An isoleucine on a loop, ringed by side chains of the starting binder, was the landmark of this site on a WG repeat-containing protein from Eubacteriales. All structures and outcomes here were computed rather than measured, each effect coming from a comparison of predicted interfaces.

Target sequence: MYDETITLFNRYEDQTGNVFWYPTVLQHVDLITDKVANIVRTGIDSADTASLHVAYTPDNGTIMVQGKKWLSPKAWKAQTNEELPGTITFANEDFFVLGDYCVKKEQAYLIDHNGVYVQDHEKRPIATIVERQMYGVVKDAEYTSRVDRGFYDYMNKKYDNVFSISNVGGPYRLIPHFEIGGK

Starting minibinder, 70 residues: SERLIMAFVESPYSLDELARKLADAWRVDPASAVRSPDGLSVTLTSDDGLEIFIELLPDTGEYFVEITRN

The predicted pose of the binder on its target:
């Protein structure tokens, strides 16, 4: 039932070893995270905890996924920095998360034990929550600290429905779609 | 355990000041504070199982804040 929204993060590693994550929000995807339902859809012996189906549109010999041109993993990684944000791939080491993480959310403040904003003498909030919004390229190094070991680790600790891509099927042409396994 | 807050924040206060203000806001004894060996984080605990963790992120100057009840 193609009614879910996910955010895909395509992993790009430059020649010096710096890692970047290119986000794409995909609406109207089919995501199953129930182990039993996932086995029924994918068959037995799958180690995946998620099964993601993404429809595509053929367009004059290209494959379009919700407004972005799809490229094979090798072709996607061979692009320039200017080209990467406007395109999409599906590859092992990419990950996705349930929800839209590219929508800018209104800032909020820390609360006390009563659920009231914590303020100083001058009625100013002591801290403002920063949504780490992924409107553009995410630098992995900015999420490397003593607590987190990169952007995937940060996301996987903070959110419940984060899945590393473990296998990719497609593009299938009879019913245009990709089948993506995640864990 | 139950996670009550997990957030990155901007703050004009130093790590020690922020820790003291959050301890007060959550009624945790500031004397419970344990600073990490590198000085970049503070953990506060209470007798009733509340834990406040605050980490300064040097690259951005932001803080990671986590409050849990065990």
């Amino acid at each position: 039932m193609y009614d879910e929204t996910i955010t895909l993060f395509n992993r790009y590693e430059d020649q010096t070893g710096n890692v970047f994550w290119y986000p794409t929000v995909l609406q109207h995807v089919d995501l199953i995270t129930d182990k039993v339902a996932n086995i029924v859809r994918t068959g037995i012996d799958s180690a995946d905890t998620a099964s993601l189906h993404v429809a595509y549109t053929p367009d004059n010999g290209t494959i379009m996924v919700q407004g972005k041109k799809w490229l094979s993993p090798k072709a996607w990684k061979a692009q320039t920095n200017e080209e990467l944000p406007g395109t999409i791939t599906f590859a092992n080491e990419d990950f996705f998360v349930l929800g839209d993480y590219c929508v800018k959310k209104e800032q909020a403040y820390l609360i006390d034990h009563n659920g009231v904003y914590v303020q100083d003498h001058e009625k100013r909030p002591i801290a403002t929550i920063v949504e780490r919004q992924m409107y553009g390229v995410v630098k992995d190094a900015e999420y490397t600290s003593r607590v987190d070991r990169g952007f995937y680790d940060y996301m996987n600790k903070k959110y419940d429905n984060v899945f590393s891509i473990s296998n990719v099927g497609g593009p299938y042409r009879l019913i245009p779609h990709f089948e993506i396994g995640g864990k | 355990s139950e996670r009550l807050i997990m957030a990155f924040v901007e703050s004009p206060y130093s790590l020690d000041e922020l820790a003291r203000k959050l301890a007060d806001a959550w009624r945790v004894d500031p004397a419970s504070a344990v600073r990490s060996p590198d000085g970049l984080s503070v953990t506060l605990t209470s007798d009733d199982g509340l834990e406040i963790f605050i980490e300064l992120l040097p690259d951005t100057g932001e803080y990671f804040v986590e409050i849990t009840r065990n």

Mutations were always in the binder, and every residue numbered above 100 belongs to the target. The binder's first strand paired with the backbone of T128 and V130. Its next loop and its helix gathered around the landmark, I126, and the end of the helix reached I111 to H113. Each step was made on the best design so far, the incumbent, and compared with it.

Step 1 was R3→D/F8→V/E62→Y. On the first strand, R3 had grazed K157, while F8 had paired backbones with V130 and rested on R132 and Y154. E62, on the fourth, had touched V130 and formed a salt bridge with R132. The variant was predicted to be affinity-reducing and had no reliable pose. A smaller side chain at 8 or the lost charge at 62 may have been responsible.

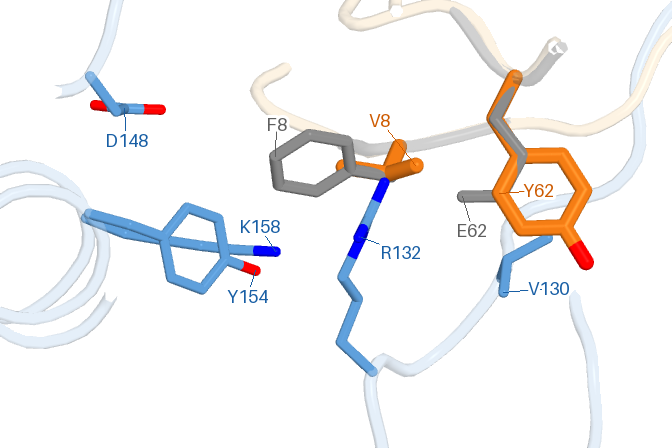
F8→V and E62→Y near target V130, R132 and Y154, with old side chains gray, new ones orange and target residues blue. Only one of the repeated predictions is pictured each time, with dashes for its possible hydrogen bonds; only those that persist from model to model count as bonds in the text.

Step 2, M6→V, replaced a first-strand methionine that had only brushed K157 and K158. Predicted affinity stood about level with that of the incumbent, which was kept. V6 made no lasting contact, and the A25 backbone bond to H113 and V65 packing on L110 dropped out. The methionine had apparently contributed little.

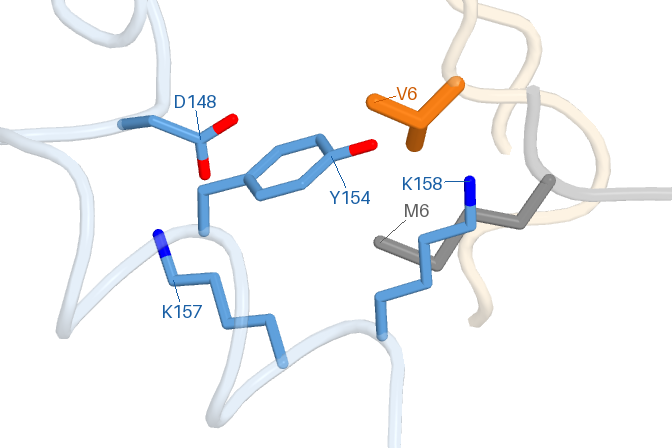
M6→V beside target Y154, K157 and K158.

Step 3 was V9→I/Y13→M/W26→R. V9 had sat among L110, A127, T128 and I129. Loop residue Y13 had hydrogen-bonded to D120 and leaned on I126, and W26, on the helix, had covered I111 to H113 while bonding to the I111 backbone. The modelled effect on binding was strongly negative, and the binder could not be placed with confidence. Losing both aromatic rings was a plausible cause, as was crowding at 9.

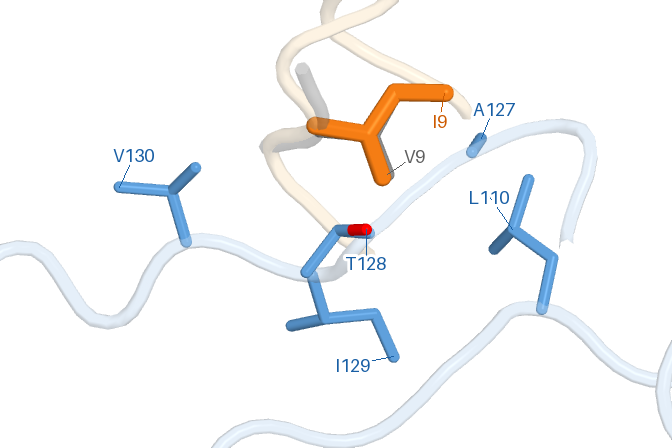
V9→I among target L110, A127, T128 and I129.

Step 4, L57→N, changed a third-strand leucine at the fringe of R132. In the modelled complex this was a roughly affinity-neutral change, and it was not adopted. N57 found no steady partner, and the A25 backbone bond to H113 was lost. The leucine seemed dispensable.

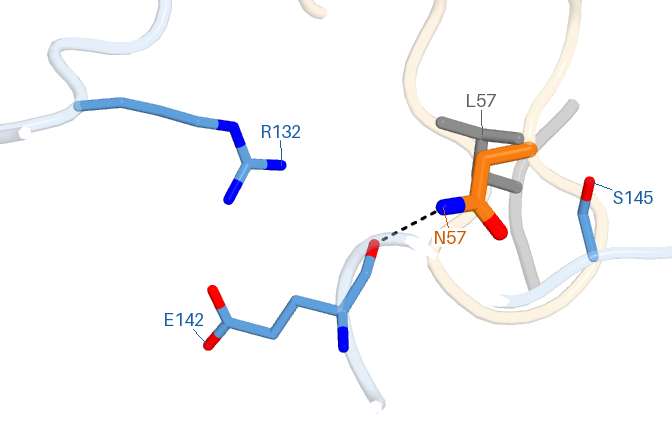
L57→N with target R132, E142 and S145.

Step 5, S41→A, removed a hydroxyl from a second-strand residue with no regular target contact. Computed affinity remained close to that of the incumbent, which stayed. A41 was equally uninvolved, which probably explained the result, although V65 ceased to pack against L110.

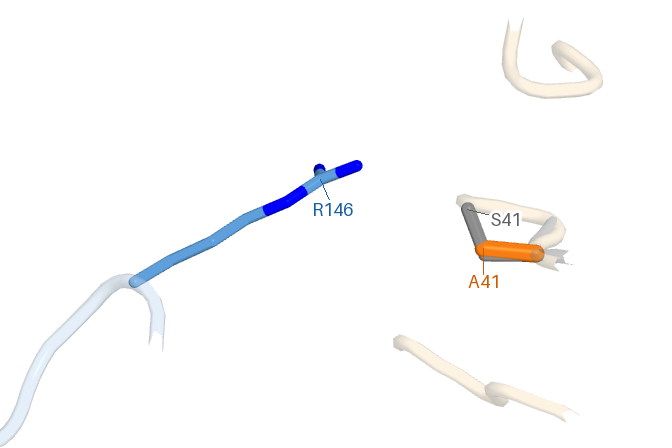
S41→A and target R146.

Step 6 was W26→Y, at the tryptophan that had lain across I111, D112 and H113 and bonded to the I111 backbone. The predicted effect on binding was negative, with no dependable pose. Tyrosine is also aromatic, but its ring is smaller and its hydrogen-bond donor lies elsewhere, so this loop probably needed the particular shape of the indole.

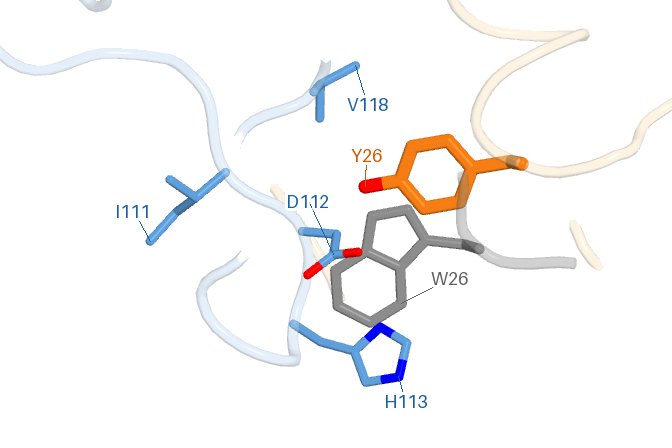
W26→Y against target I111, D112, H113 and V118.

Step 7 combined loop mutations, E10→G/Y13→F/L40→D. E10 had paired backbones with T128 and touched V130, Y13 had engaged D120 and I126, and L40 had lacked a steady contact. The combination was computed to be sharply affinity-reducing, and no clear binding mode emerged. Phenylalanine lacks the hydroxyl to bond with D120, and glycine may have loosened the end of the strand pairing.

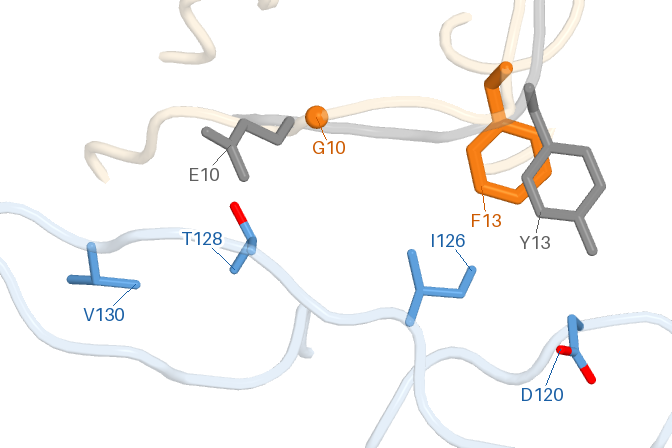
E10→G and Y13→F with target D120, I126, T128 and V130.

Step 8, F8→Q/V9→N/E10→V, rewrote the stretch that had run along T128 to V130, with F8 also on R132 and Y154 and V9 on L110 and A127. Expected affinity fell far below the incumbent's, and the pose was uncertain. Backbone pairing likely depends on the nonpolar side chains that shelter it, and amides at 8 and 9 would be costly to bury.

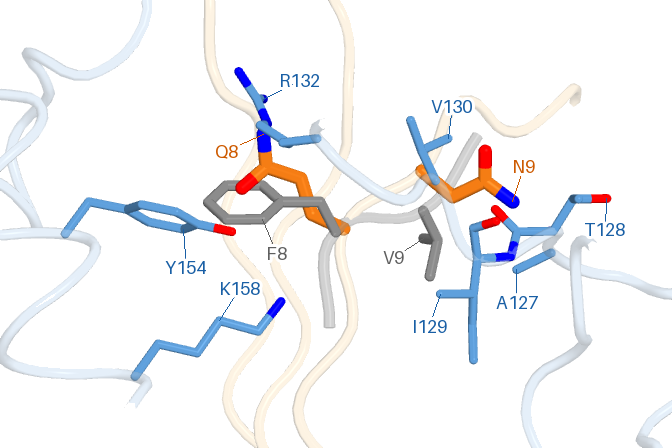
V9→N and F8→Q along target A127 to V130, with R132 and Y154.

Step 9 was I5→V/Y13→S/T60→K. First-strand I5 had packed against L110 and I111, Y13 had spanned D120 and I126, and loop residue T60 had skimmed R132. The computed effect on binding was negative, leaving no trustworthy placement. Serine retains a hydroxyl but probably could not reach D120, although the shorter valine or a lysine near R132 could also have hurt.

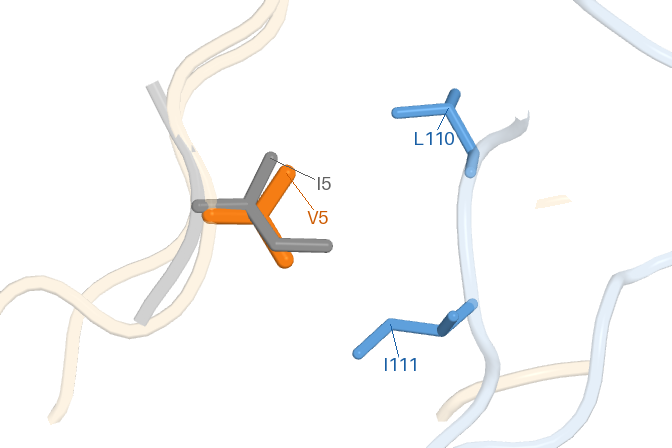
I5→V next to target L110 and I111.

Step 10 was F8→R/A25→F/L40→H. F8 had lain against R132 and Y154, helix residue A25 had nestled by D112 and V118 with a backbone bond to H113, and L40 had had no stable partner. This variant was modelled as affinity-reducing, without a settled pose. Arginine may have been repelled by R132, and phenylalanine may have overfilled the alanine's space.

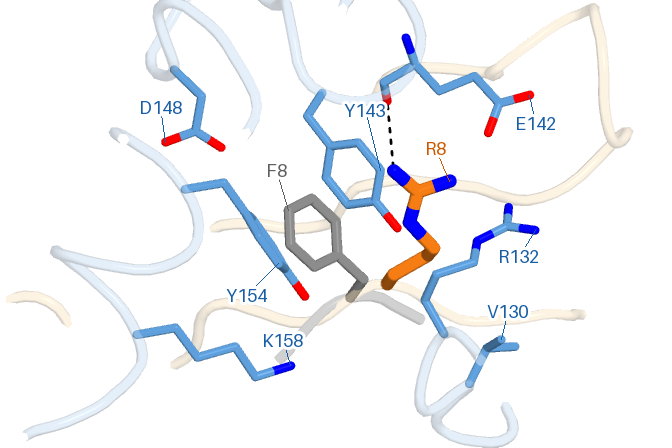
F8→R amid target V130, R132, D148 and Y154.

Step 11 was F8→L/S11→Y/E55→L. Besides the ring on R132 and Y154, it replaced a loop serine that had bonded to the I126 backbone and touched A127, and a third-strand glutamate just reaching S145. Predicted affinity stood below that of the incumbent. The new contacts could not be read reliably, but tyrosine seems ill suited to serine's short-range bond, and leucine lacks a flat face to offer Y154.

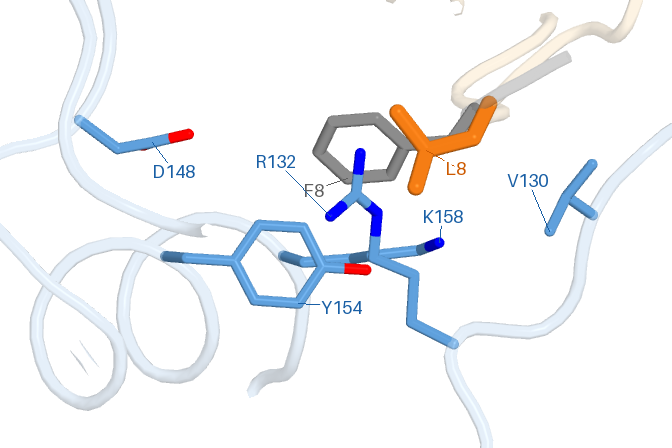
F8→L near target V130, R132 and Y154.

Step 12 was M6→Y/L40→N/E62→L. M6 had lightly touched K157 and K158, L40 had held no contact, and E62 had met V130 and paired with R132. The predicted effect on binding was positive, and the variant became the incumbent. Y6 packed against V147, Y154, K157 and K158 and hydrogen-bonded to D148. L62 kept V130 without the salt bridge, and N40 remained unengaged. Tyrosine plausibly filled a patch that methionine and valine had left open, though it was not tested alone.

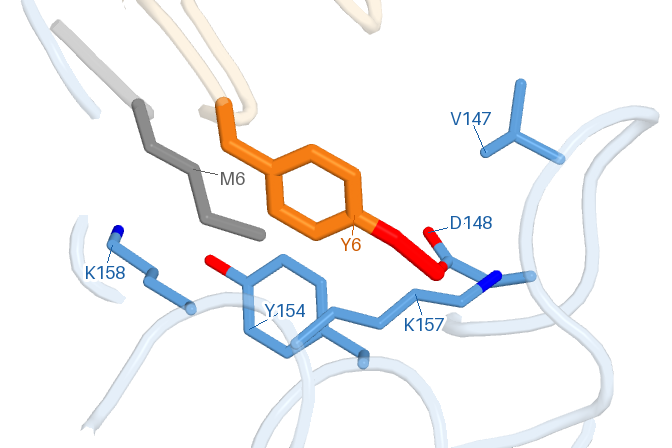
M6→Y with target V147, D148, Y154, K157 and K158.

Step 13 was Y6→G/A7→P/V65→I. Y6 had occupied the patch around D148 and Y154, A7 had rested on I129, and fourth-strand V65 had only grazed L110. In the predicted complex the change was severely affinity-reducing, and the pose became unreliable. Glycine removed the ring, and proline, with its constrained backbone and missing amide hydrogen, probably distorted the strand.

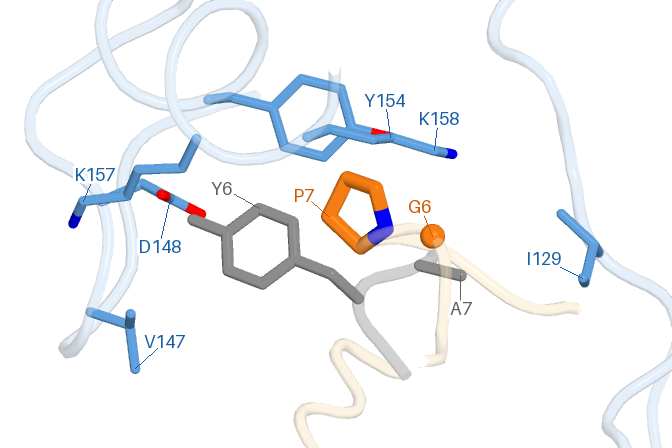
Y6→G and A7→P near target I129, D148 and Y154.

Step 14, Y13→D, altered only the tyrosine that had bonded to D120 and packed against I126. Modelled affinity lay far below the incumbent's, with no credible pose. Aspartate would set a negative charge near D120 and leave I126 less covered. This suggested that losing Y13 had also mattered in steps 3, 7 and 9.

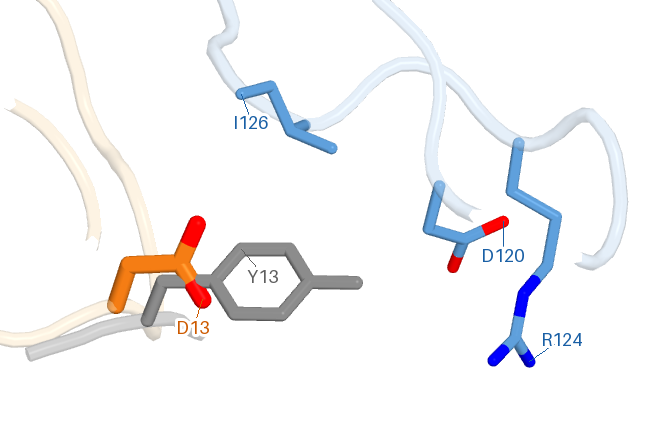
Y13→D beside target D120, R124 and I126.

Step 15 was K21→L/R27→G/L62→E. Helix residue K21 had lain on I126, loop residue R27 had packed and hydrogen-bonded with H113, and L62 had touched V130. The expected effect on binding was negative. L21 still met I126, and E62 kept V130 and regained the R132 salt bridge, but G27 let go of H113. Contacts of F8 with Y143, A25 with D112 and S41 with R146 also vanished. The salt bridge apparently could not offset these losses.

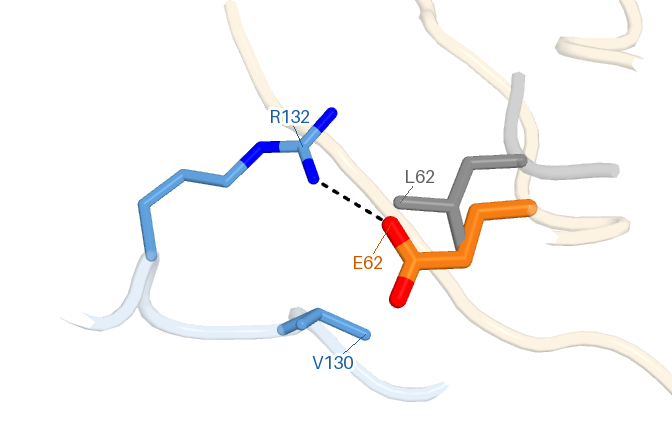
L62→E with target V130 and R132.

Step 16 repeated L57→N, on an incumbent whose L57 had no steady target contact. The mutation was predicted to be affinity-enhancing and was carried forward. N57 only brushed A141 and T144, too little to explain the gain. Since the same mutation had been about neutral in step 4, its value seemed to depend on the changes from step 12.

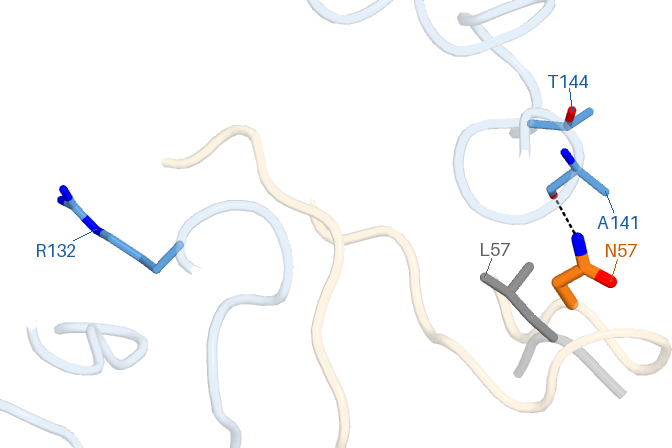
L57→N near target R132, A141 and T144.

Step 17 was E10→D/F53→Y/D59→R. E10 had paired with the T128 backbone and touched V130, whereas third-strand F53 and loop residue D59 had made no lasting contact. Predicted affinity stood far above that of the incumbent, which this variant replaced. D10 kept the backbone bond but left V130, Y53 packed against R146, and R59 grazed A141. Elsewhere, F8 gained D148 and R3 lost a bond to the K157 backbone. The ring against R146 may have helped, as may a positive charge near acidic E142, but no mutation could be credited alone.

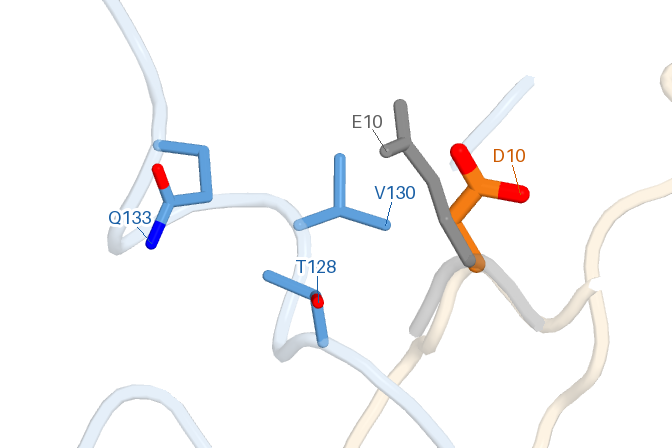
E10→D alongside target T128, V130 and Q133.

Step 18 was Y6→F/A7→P/D10→E. Y6 had hydrogen-bonded with D148 and K158 and also packed against Y154 and K157, A7 had touched I129, and D10 had paired with T128. The computed effect on binding was strongly negative, and no pose could be trusted. Proline, shared with step 13, was the likeliest cause, though losing the hydroxyl at 6 or restoring glutamate at 10 may have contributed.

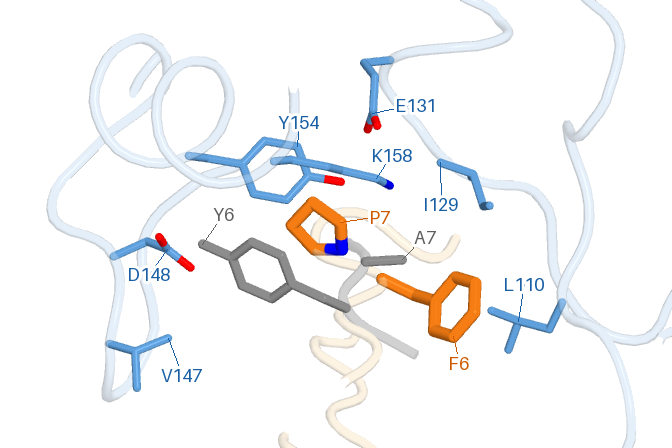
Y6→F and A7→P with target I129, D148, Y154 and K158.

The best design was the one from step 17, carrying M6→Y/E10→D/L40→N/F53→Y/L57→N/D59→R/E62→L. It had a confidently modelled interface and was predicted to bind far better than the start.

Final sequence: SERLIYAFVDSPYSLDELARKLADAWRVDPASAVRSPDGNSVTLTSDDGLEIYIELNPRTGLYFVEITRN

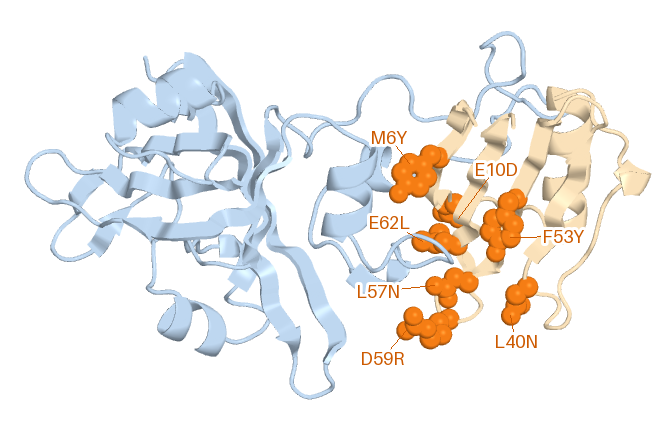
The whole final complex, with the target pale blue, the binder pale orange and side chains that differ from the start as orange spheres.

Overall, the predictions favored a binder whose backbone at positions 8 and 10 paired with target V130 and T128, supported by nonpolar I5, A7 and V9 against L110, I111 and I129. They favored aromatic rings at 6 and 8 toward Y154, with tyrosine at 6 bonding to D148. Single mutations gave the clearest support to Y13, spanning D120 and I126, and W26, covering I111 to H113. Around these, the best design kept small residues at 11 and 25, L18, K21 and L22 on I126, and R27 on H113.

At the other edge, the preferred design met target E142 to V147 with Y53, L62 and F64, and offered acidic E51 and E66 to R146. Most of those contacts were not tested individually, and asparagine at 57 helped only in the later background. The changes to avoid, judged largely from combined mutations, were proline in the first strand, smaller or polar residues at 8, a polar residue at 9, glycine at contact positions, bulk at 11 or 25, and replacement of Y13 or W26.